Client: What surface of the target does the binder cover?

Consultant: The target is a NusA-like transcription termination signal-binding factor from the DPANN group. The binder, a nanobody, lies across a patch of short helices, a strand and neighboring loops. These structures are computed rather than measured, so every effect on binding is a prediction.

Client: The target sequence is: MTTLKYDLEVLGYMNYFKRVTKLNPKDCFTAGESIVFFAPEGKAGLAIGKNGQNVALLQDKLKKNIKVMEFGDDAEKLIANYVFPLKPASISISERSGKRIIEIKFNYPRERRSLLANTQTKLKQLKTIVNRYHPEIADLRVLQ

The starting nanobody, numbered sequentially rather than by an antibody scheme, is: EVQLVESGGGLVQAGGSLRLSCVASGITFDSYFMAWYRQPPGNERDWVATIVNRYTFYADSVKGRFTVSRDNAKNTLYLQMNSLEPEDTATYYCWDFNRRIWGQGTLVTVSS

Backbone model:
């Protein structure tokens, strides 16, 4: 079992999220000018609040862009929720050279380009998140 | 730099339909928290609809007639407007809540 450790800044974000939403975030990390919160599975709508009011309040107070995402226990669900609003056509596990690899495919080239854009920052972060909860997965690849 | 460009406005008869588009430029555009506003002639900008993640919210005056949606393959936010009334006449703007930028607006005129 992986114990998550947070620095004081991220702990502060998580505490403020709890005050605003009244939910314990499953996880929290920074991504450039954004703070991403994983709400417990089934709770993202509650955390966002009516008309997005909780997200708006968090943005105002923390001075960063706020994204609230749904957490998923299995790797496929976690990936699908994280890449939303992108919609993978498939998320599958394969073996390559004896290692377990997740392969993501999109129906539309623009979605694939969106995930790979900006020097693959979003894909790299997704790999970090998947490794955090599913260390048995050696890599993530986005198929053509 | 991200820019928002609305389109799809025009003249329509009462009871008609229009679909507005808001196209985002930029390779990494993320349409997580977006909204539609409208400004009737001579009046303040009014909130119309919001989309955050998969959740949508509507002003009471447009509930049941308007639908906000997104197409991430095209980096586009849509506002489907049905059963249009003369009171819906306004310049419609999209708003990116994360980046705090407005689009230029698209005019919708609903005639009797």
């Amino acid at each position: 079992m992986t114990t998550l450790k947070y620095d004081l800044e991220v702990l502060g974000y998580m505490n403020y999220f709890k005050r605003v939403t009244k939910l314990n975030p499953k996880d929290c990390f920074t991504a450039g000018e954004s703070i991403v919160f994983f709400a417990p599975e089934g709770k993202a709508g509650l955390a966002i609040g009516k008309n997005g009011q909780n997200v708006a309040l968090l943005q105002d107070k923390l001075k960063k862009n706020i994204k609230v995402m749904e957490f998923g226990d299995d790797a496929e669900k976690l990936i699908a929720n994280y890449v939303f609003p992108l919609k993978p056509a498939s998320i599958s596990i394969s073996e390559r050279s004896g290692k377990r690899i997740i392969e993501i495919k999109f129906n539309y080239p623009r979605e694939r380009r969106s995930l790979l854009a900006n020097t693959q920052t979003k894909l790299k972060q997704l790999k970090t998140i998947v490794n955090r909860y599913h260390p048995e997965i050696a890599d993530l690849r986005v198929l053509q | 730099e991200v820019q928002l460009v609305e389109s799809g406005g025009g003249l329509v008869q009462a009871g008609g339909s229009l679909r507005l588009s808001c196209v985002a430029s930029g390779i990494t555009f993320d349409s997580y928290f977006m909204a539609w506003y409208r400004q009737p002639p001579g009046n303040e900008r009014d909130w119309v609809a919001t989309i955050v993640n998969r959740y949508t919210f509507y002003a009471d005056s447009v509930k049941g007639r308007f639908t906000v949606s997104r197409d991430n393959a095209k980096n586009t936010l849509y506002l489907q407007m049905n059963s249009l009334e003369p009171e819906d006449t306004a310049t419609y703007y999209c708003w990116d809540f994360n980046r705090r930028i407005w689009g230029q607006g698209t005019l919708v005129t609903v005639s009797s």

Each trial makes one replacement in the incumbent, the best design so far. In CDR3, the backbone of F97 hydrogen-bonds to target Q59. True or false: F97→H strengthens predicted binding.

Consultant: True, predicted binding improves, and H97 enters the incumbent. It keeps that bond and rests against target A56, while binder N72 gains contact with target E111. A smaller, more polar ring may suit this helix face.

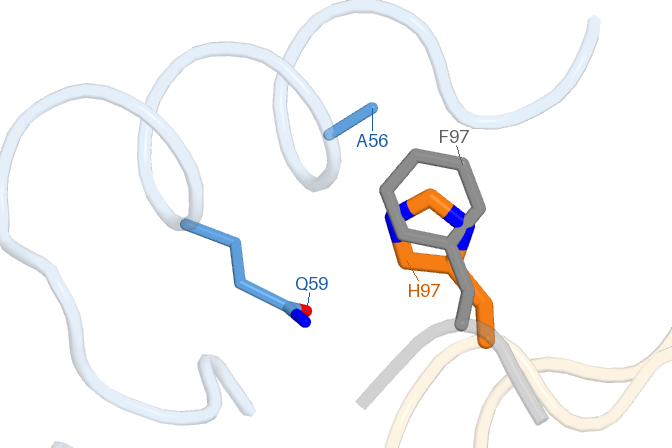
F97→H beside target A56 and Q59, with the old side chain gray, the new one orange and target residues blue. Only one of the repeated predictions is pictured each time, with dashes for its possible hydrogen bonds; a bond that most other predictions lack is treated as absent in the text.

Client: Next door, N98 grazes target Q59, N65 and I66. Would you keep the N98→D variant or drop it?

Consultant: Drop it; predicted binding suffers badly. D98 lies against target N65, binder H97 trades its backbone bond to Q59 for a side-chain one, and binder Y32 loses target M69. Aspartate adds negative charge and cannot donate a side-chain hydrogen bond, either of which could hurt here.

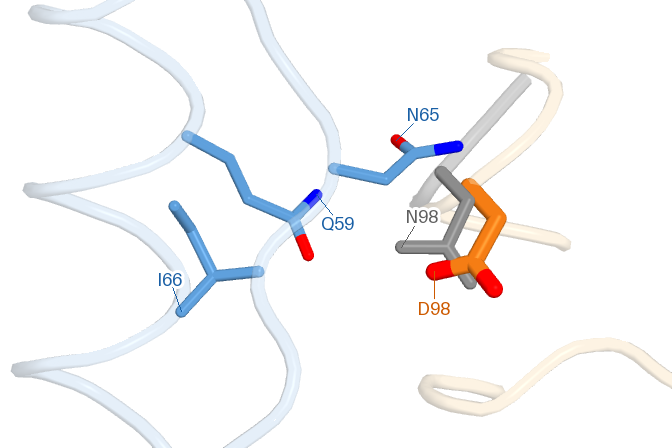
N98→D with target Q59, N65 and I66.

Client: In CDR2, F57 lies along target I48, G49, K50 and N51. For F57→L, which way does predicted binding move?

Consultant: Sharply downward. L57 reaches only N51, and the pose shifts, with binder Y32 leaving target V68 and M69 for F84. A flat ring probably covers this loop better than a branched side chain does.

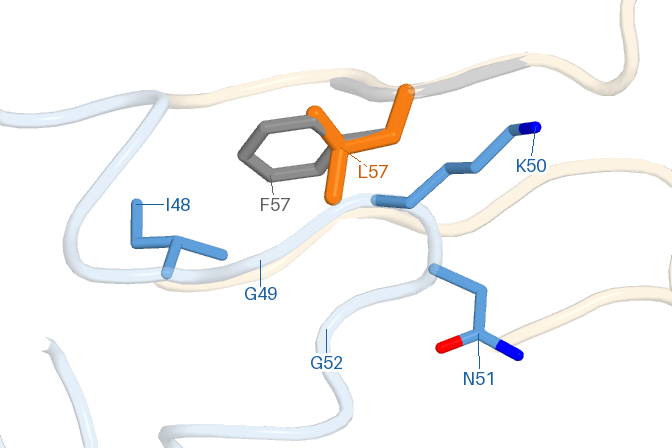
F57→L with target I48 through G52, the old binder superimposed on the new pose.

Client: Y55, also in CDR2, covers target A44, G45 and I48 and hydrogen-bonds to the G45 backbone. I need a binder at least as good as the incumbent. Does Y55→E clear that bar?

Consultant: No, it is predicted to fall far short. The variant has no reliable placement on the target, so its contacts are unknown. Glutamate presumably makes a poor substitute for a ring on this nonpolar patch.

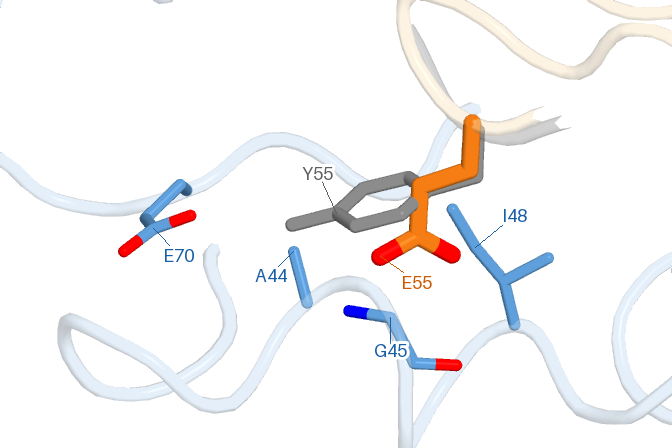
Y55→E with target A44, G45, I48 and E70, the variant overlaid on the earlier pose.

Client: Back to N98 and its light contact with target Q59, N65 and I66. If N98→S were made, would predicted binding suffer?

Consultant: No, it would actually improve, and S98 joins H97 in the incumbent. Serine hydrogen-bonds to target N65, and binder N53 gains contact with target I48. A short, neutral hydroxyl seems to fit here better than asparagine or aspartate.

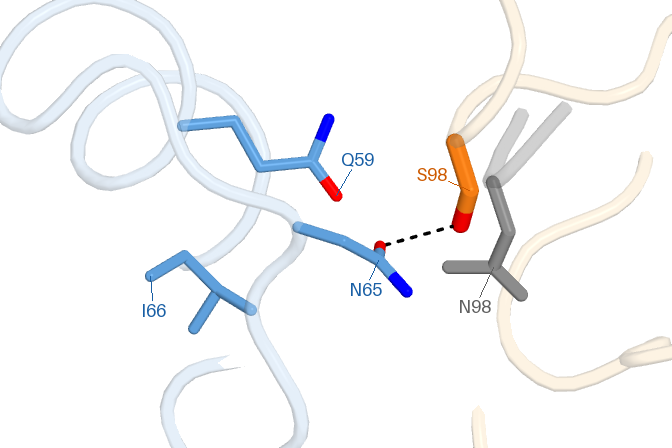
N98→S with target Q59, N65 and I66.

Client: In CDR1, Y32 lies against target K67, V68 and M69 and hydrogen-bonds to the V68 backbone. Should Y32→H be considered a downgrade?

Consultant: Yes, a large predicted downgrade. H32 retains only the K67 contact. Histidine is aromatic but shorter, and likely cannot reach the strand's backbone as the tyrosine hydroxyl does.

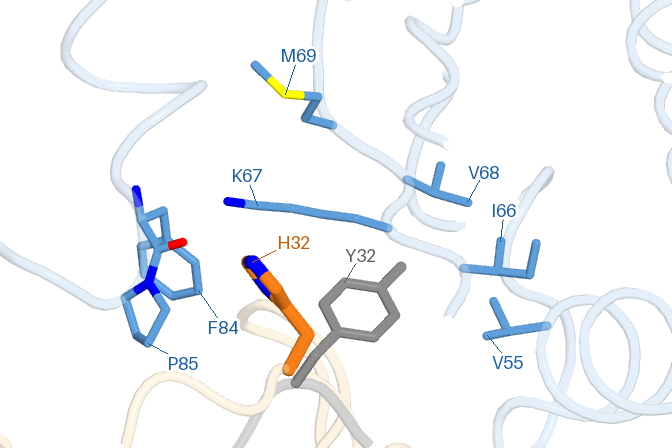
Y32→H near target K67, V68 and M69.

Client: N53 in CDR2 touches target I48 and F84 and also bonds to the V68 backbone. True or false: N53→D strengthens predicted binding.

Consultant: False; predicted binding gets weaker. D53 keeps only F84, and the bond from binder S98 to target N65 disappears too. Losing the amide's hydrogen-bond donor while placing a charge among nonpolar residues is the likely cost.

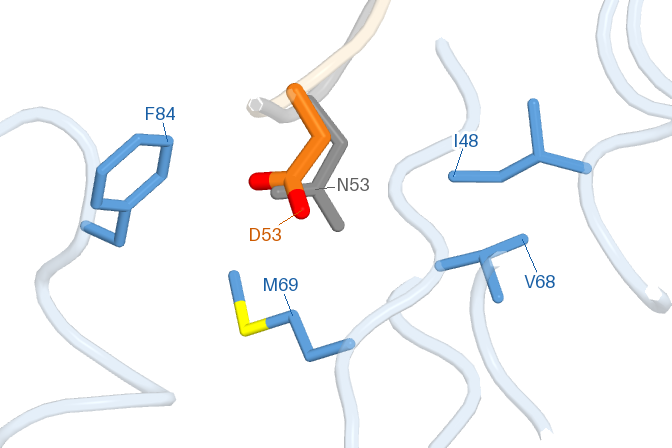
N53→D with target I48, V68, M69 and F84.

Client: D30 in CDR1 forms a salt bridge with target K67. Would you keep D30→L or drop it?

Consultant: Drop it; predicted binding is far weaker. L30 only brushes target P85, while binder T28 and F29 settle against target S114. Leucine cannot pair with lysine's charge, and that pairing may help hold the loop in position.

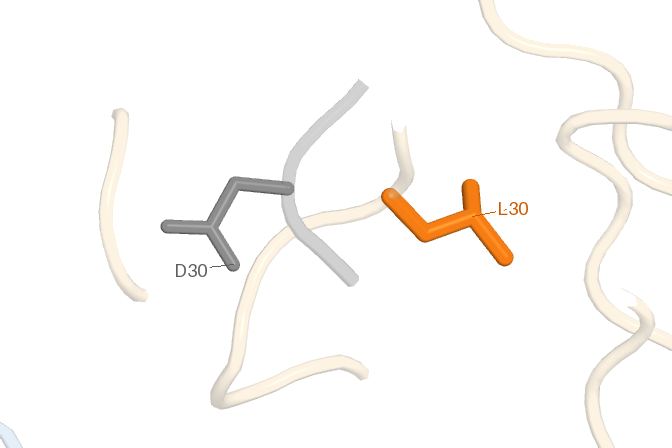
D30→L, with the old binder superimposed on the new pose and no target residue near enough to draw.

Client: Return to Y32, on target K67, V68 and M69 with its bond to the V68 backbone. In which direction does Y32→I move predicted binding?

Consultant: Downward, by a wide margin. No dependable pose emerges. Isoleucine offers neither ring nor hydroxyl, which suggests that hydrophobicity alone is not enough here.

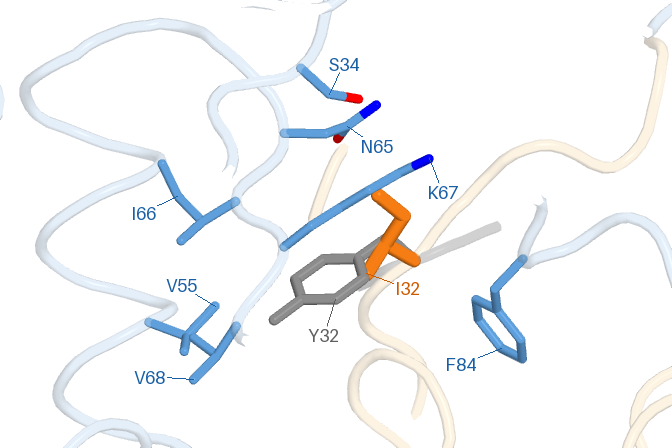
Y32→I near target V55, I66, K67 and V68.

Client: Y55 still sits on target A44, G45 and I48, bonded to the G45 backbone. Does Y55→G at least match the incumbent?

Consultant: No, the prediction falls well short, with the binder's placement uncertain. Glycine brings no charge, so losing the tyrosine itself probably explains much of the glutamate result too.

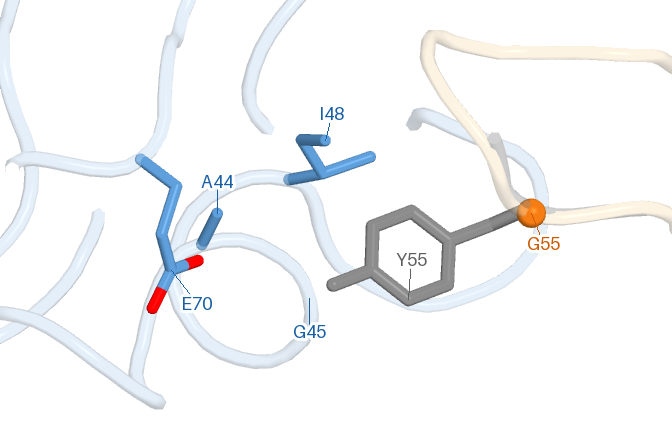
Y55→G with target A44, G45, I48 and E70, the variant overlaid on the earlier pose.

Client: In the incumbent, H97 rests against target A56. If H97→F restored the original residue, would predicted binding suffer?

Consultant: Yes, it would. F97 makes a backbone bond to target Q59, but binder S98 loses its bond to target N65, and binder R100 its salt bridge with target D60. Histidine wins with either neighbor at position 98, perhaps by seating CDR3 better.

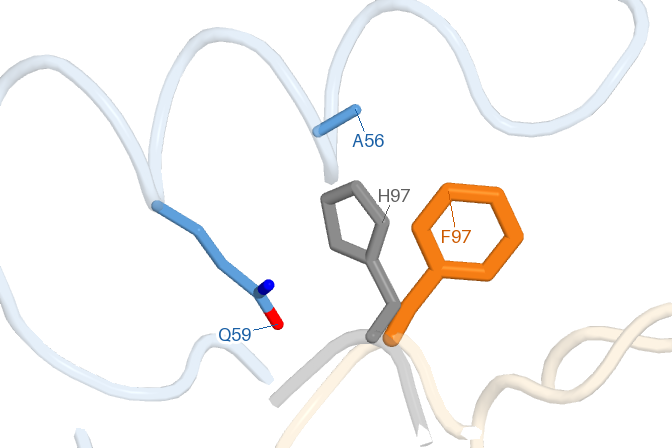
H97→F with target A56 and Q59.

Client: T28 in CDR1 just skims target A117. Is T28→H a downgrade from the incumbent?

Consultant: No, it is predicted to be essentially a lateral move, and T28 stays. H28 sits more fully against A117, while binder H97 loses target A56. This peripheral contact appears to add little.

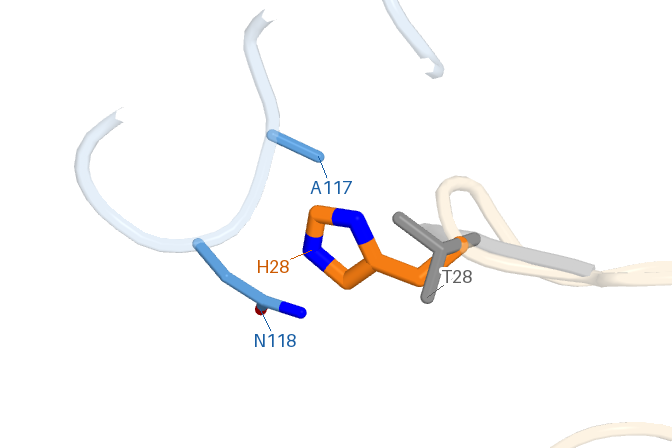
T28→H with target A117 and N118.

Client: Consider Y32 again, with its contacts to target K67, V68 and M69 and its bond to the V68 backbone. True or false: Y32→N strengthens predicted binding.

Consultant: False; predicted binding gets much weaker, and no trustworthy pose results. Asparagine can hydrogen-bond but is short. Taken with histidine and isoleucine, this suggests the site needs tyrosine's ring, reach and hydroxyl together.

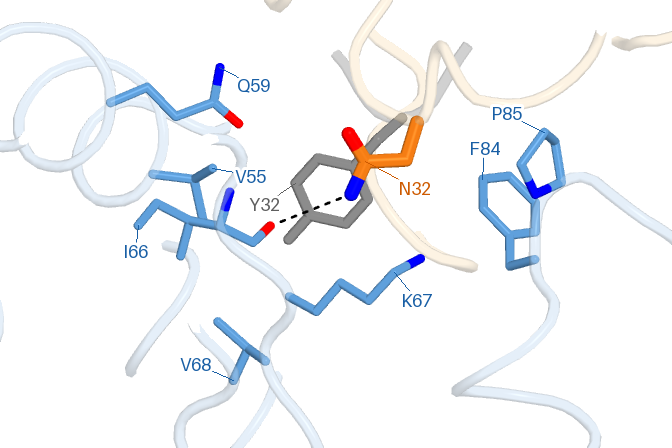
Y32→N near target I66, K67, V68 and F84.

Client: N53 still touches target I48 and F84 and bonds to the V68 backbone. Would you keep N53→Y or drop it?

Consultant: Keep it; predicted binding improves, and Y53 joins H97 and S98 in the incumbent. It contacts target A44, I48, M69, E70 and F84 and hydrogen-bonds to the backbones of E70 and N81. Binder R54 also bonds to target N81, though binder Y32 loses M69 and H97 loses A56. Tyrosine seems to fill a largely nonpolar hollow while still donating a hydrogen bond, which aspartate cannot.

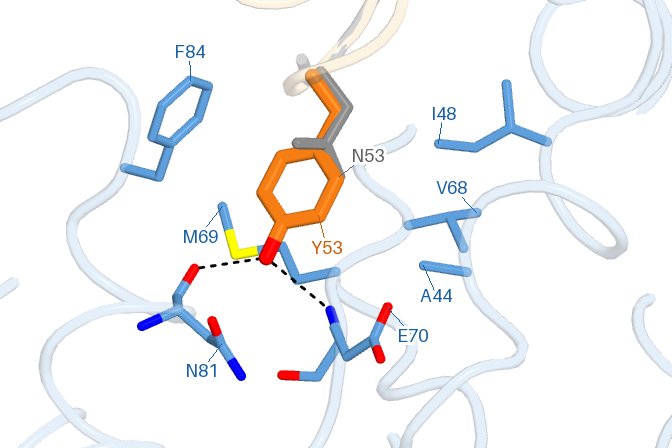
N53→Y among target A44, I48, M69, E70, N81 and F84.

Client: Its neighbor V52 leans on target I48. For V52→Y, what is the direction of any predicted change?

Consultant: Steeply downward. The variant finds no convincing position on the target. There is plausibly room here for valine but not for a large ring.

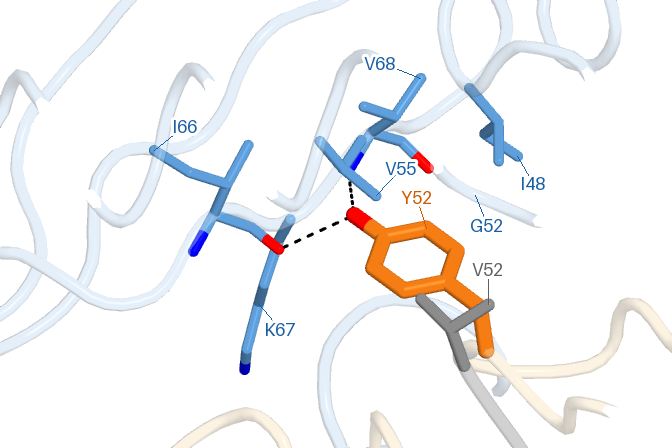
V52→Y near target I48, G52, V55 and V68.

Client: T50 in CDR2 makes slight contact with target N51. Does T50→Q give a binder at least as good as the incumbent?

Consultant: No, it is predicted to fall short. Q50 bonds to the N51 backbone, but binder F33 loses target G52 and binder R100 loses its salt bridge with target D60. The longer side chain may buy its bond by nudging other contacts apart.

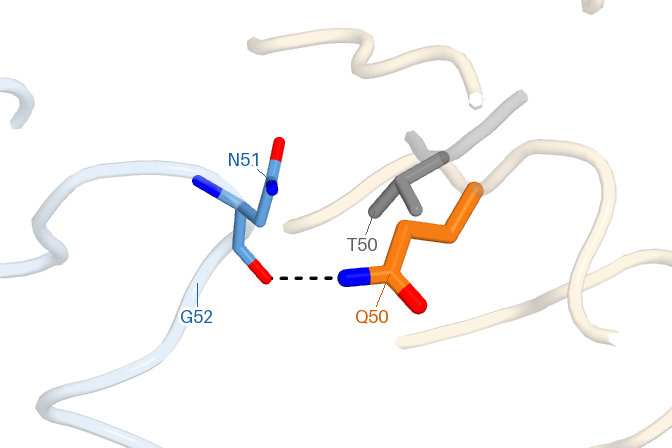
T50→Q with target N51 and G52.

Client: Which design is best overall?

Consultant: The one carrying F97→H, N98→S and N53→Y. It has a confidently modeled interface and is predicted to bind far better than the start. Its sequence is: EVQLVESGGGLVQAGGSLRLSCVASGITFDSYFMAWYRQPPGNERDWVATIVYRYTFYADSVKGRFTVSRDNAKNTLYLQMNSLEPEDTATYYCWDHSRRIWGQGTLVTVSS

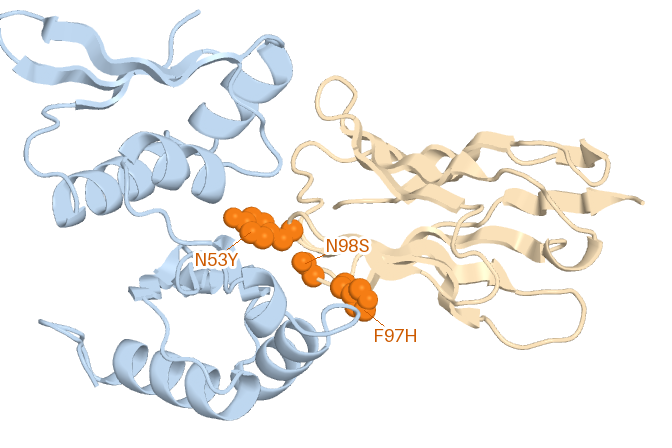
The whole final complex, with the target pale blue, the binder pale orange and the side chains that differ from the start as orange spheres.

Client: What does this target want from a binder?

Consultant: The predictions favor aromatic side chains at the core, especially tyrosines that both cover a surface and bond to target backbone. Binder Y32 does this at target V68, Y55 at G45, and Y53 in the hollow between I48 and F84, while F57 covers the loop at K50 and N51.

Around that core they favor an acid at binder position 30 for target K67, histidine at 97 beside target Q59, and a small neutral hydroxyl at 98 for target N65. Binder F33, the R100 salt bridge and several framework residues also contact the target, but their contributions are untested. Position 28 appears more tolerant.

The predictions argue against shrinking the rings at binder positions 32, 55 and 57, placing acids at 53, 55 or 98, and adding bulk at 50 or 52. A new hydrogen bond is not in itself a predicted gain when other contacts give way.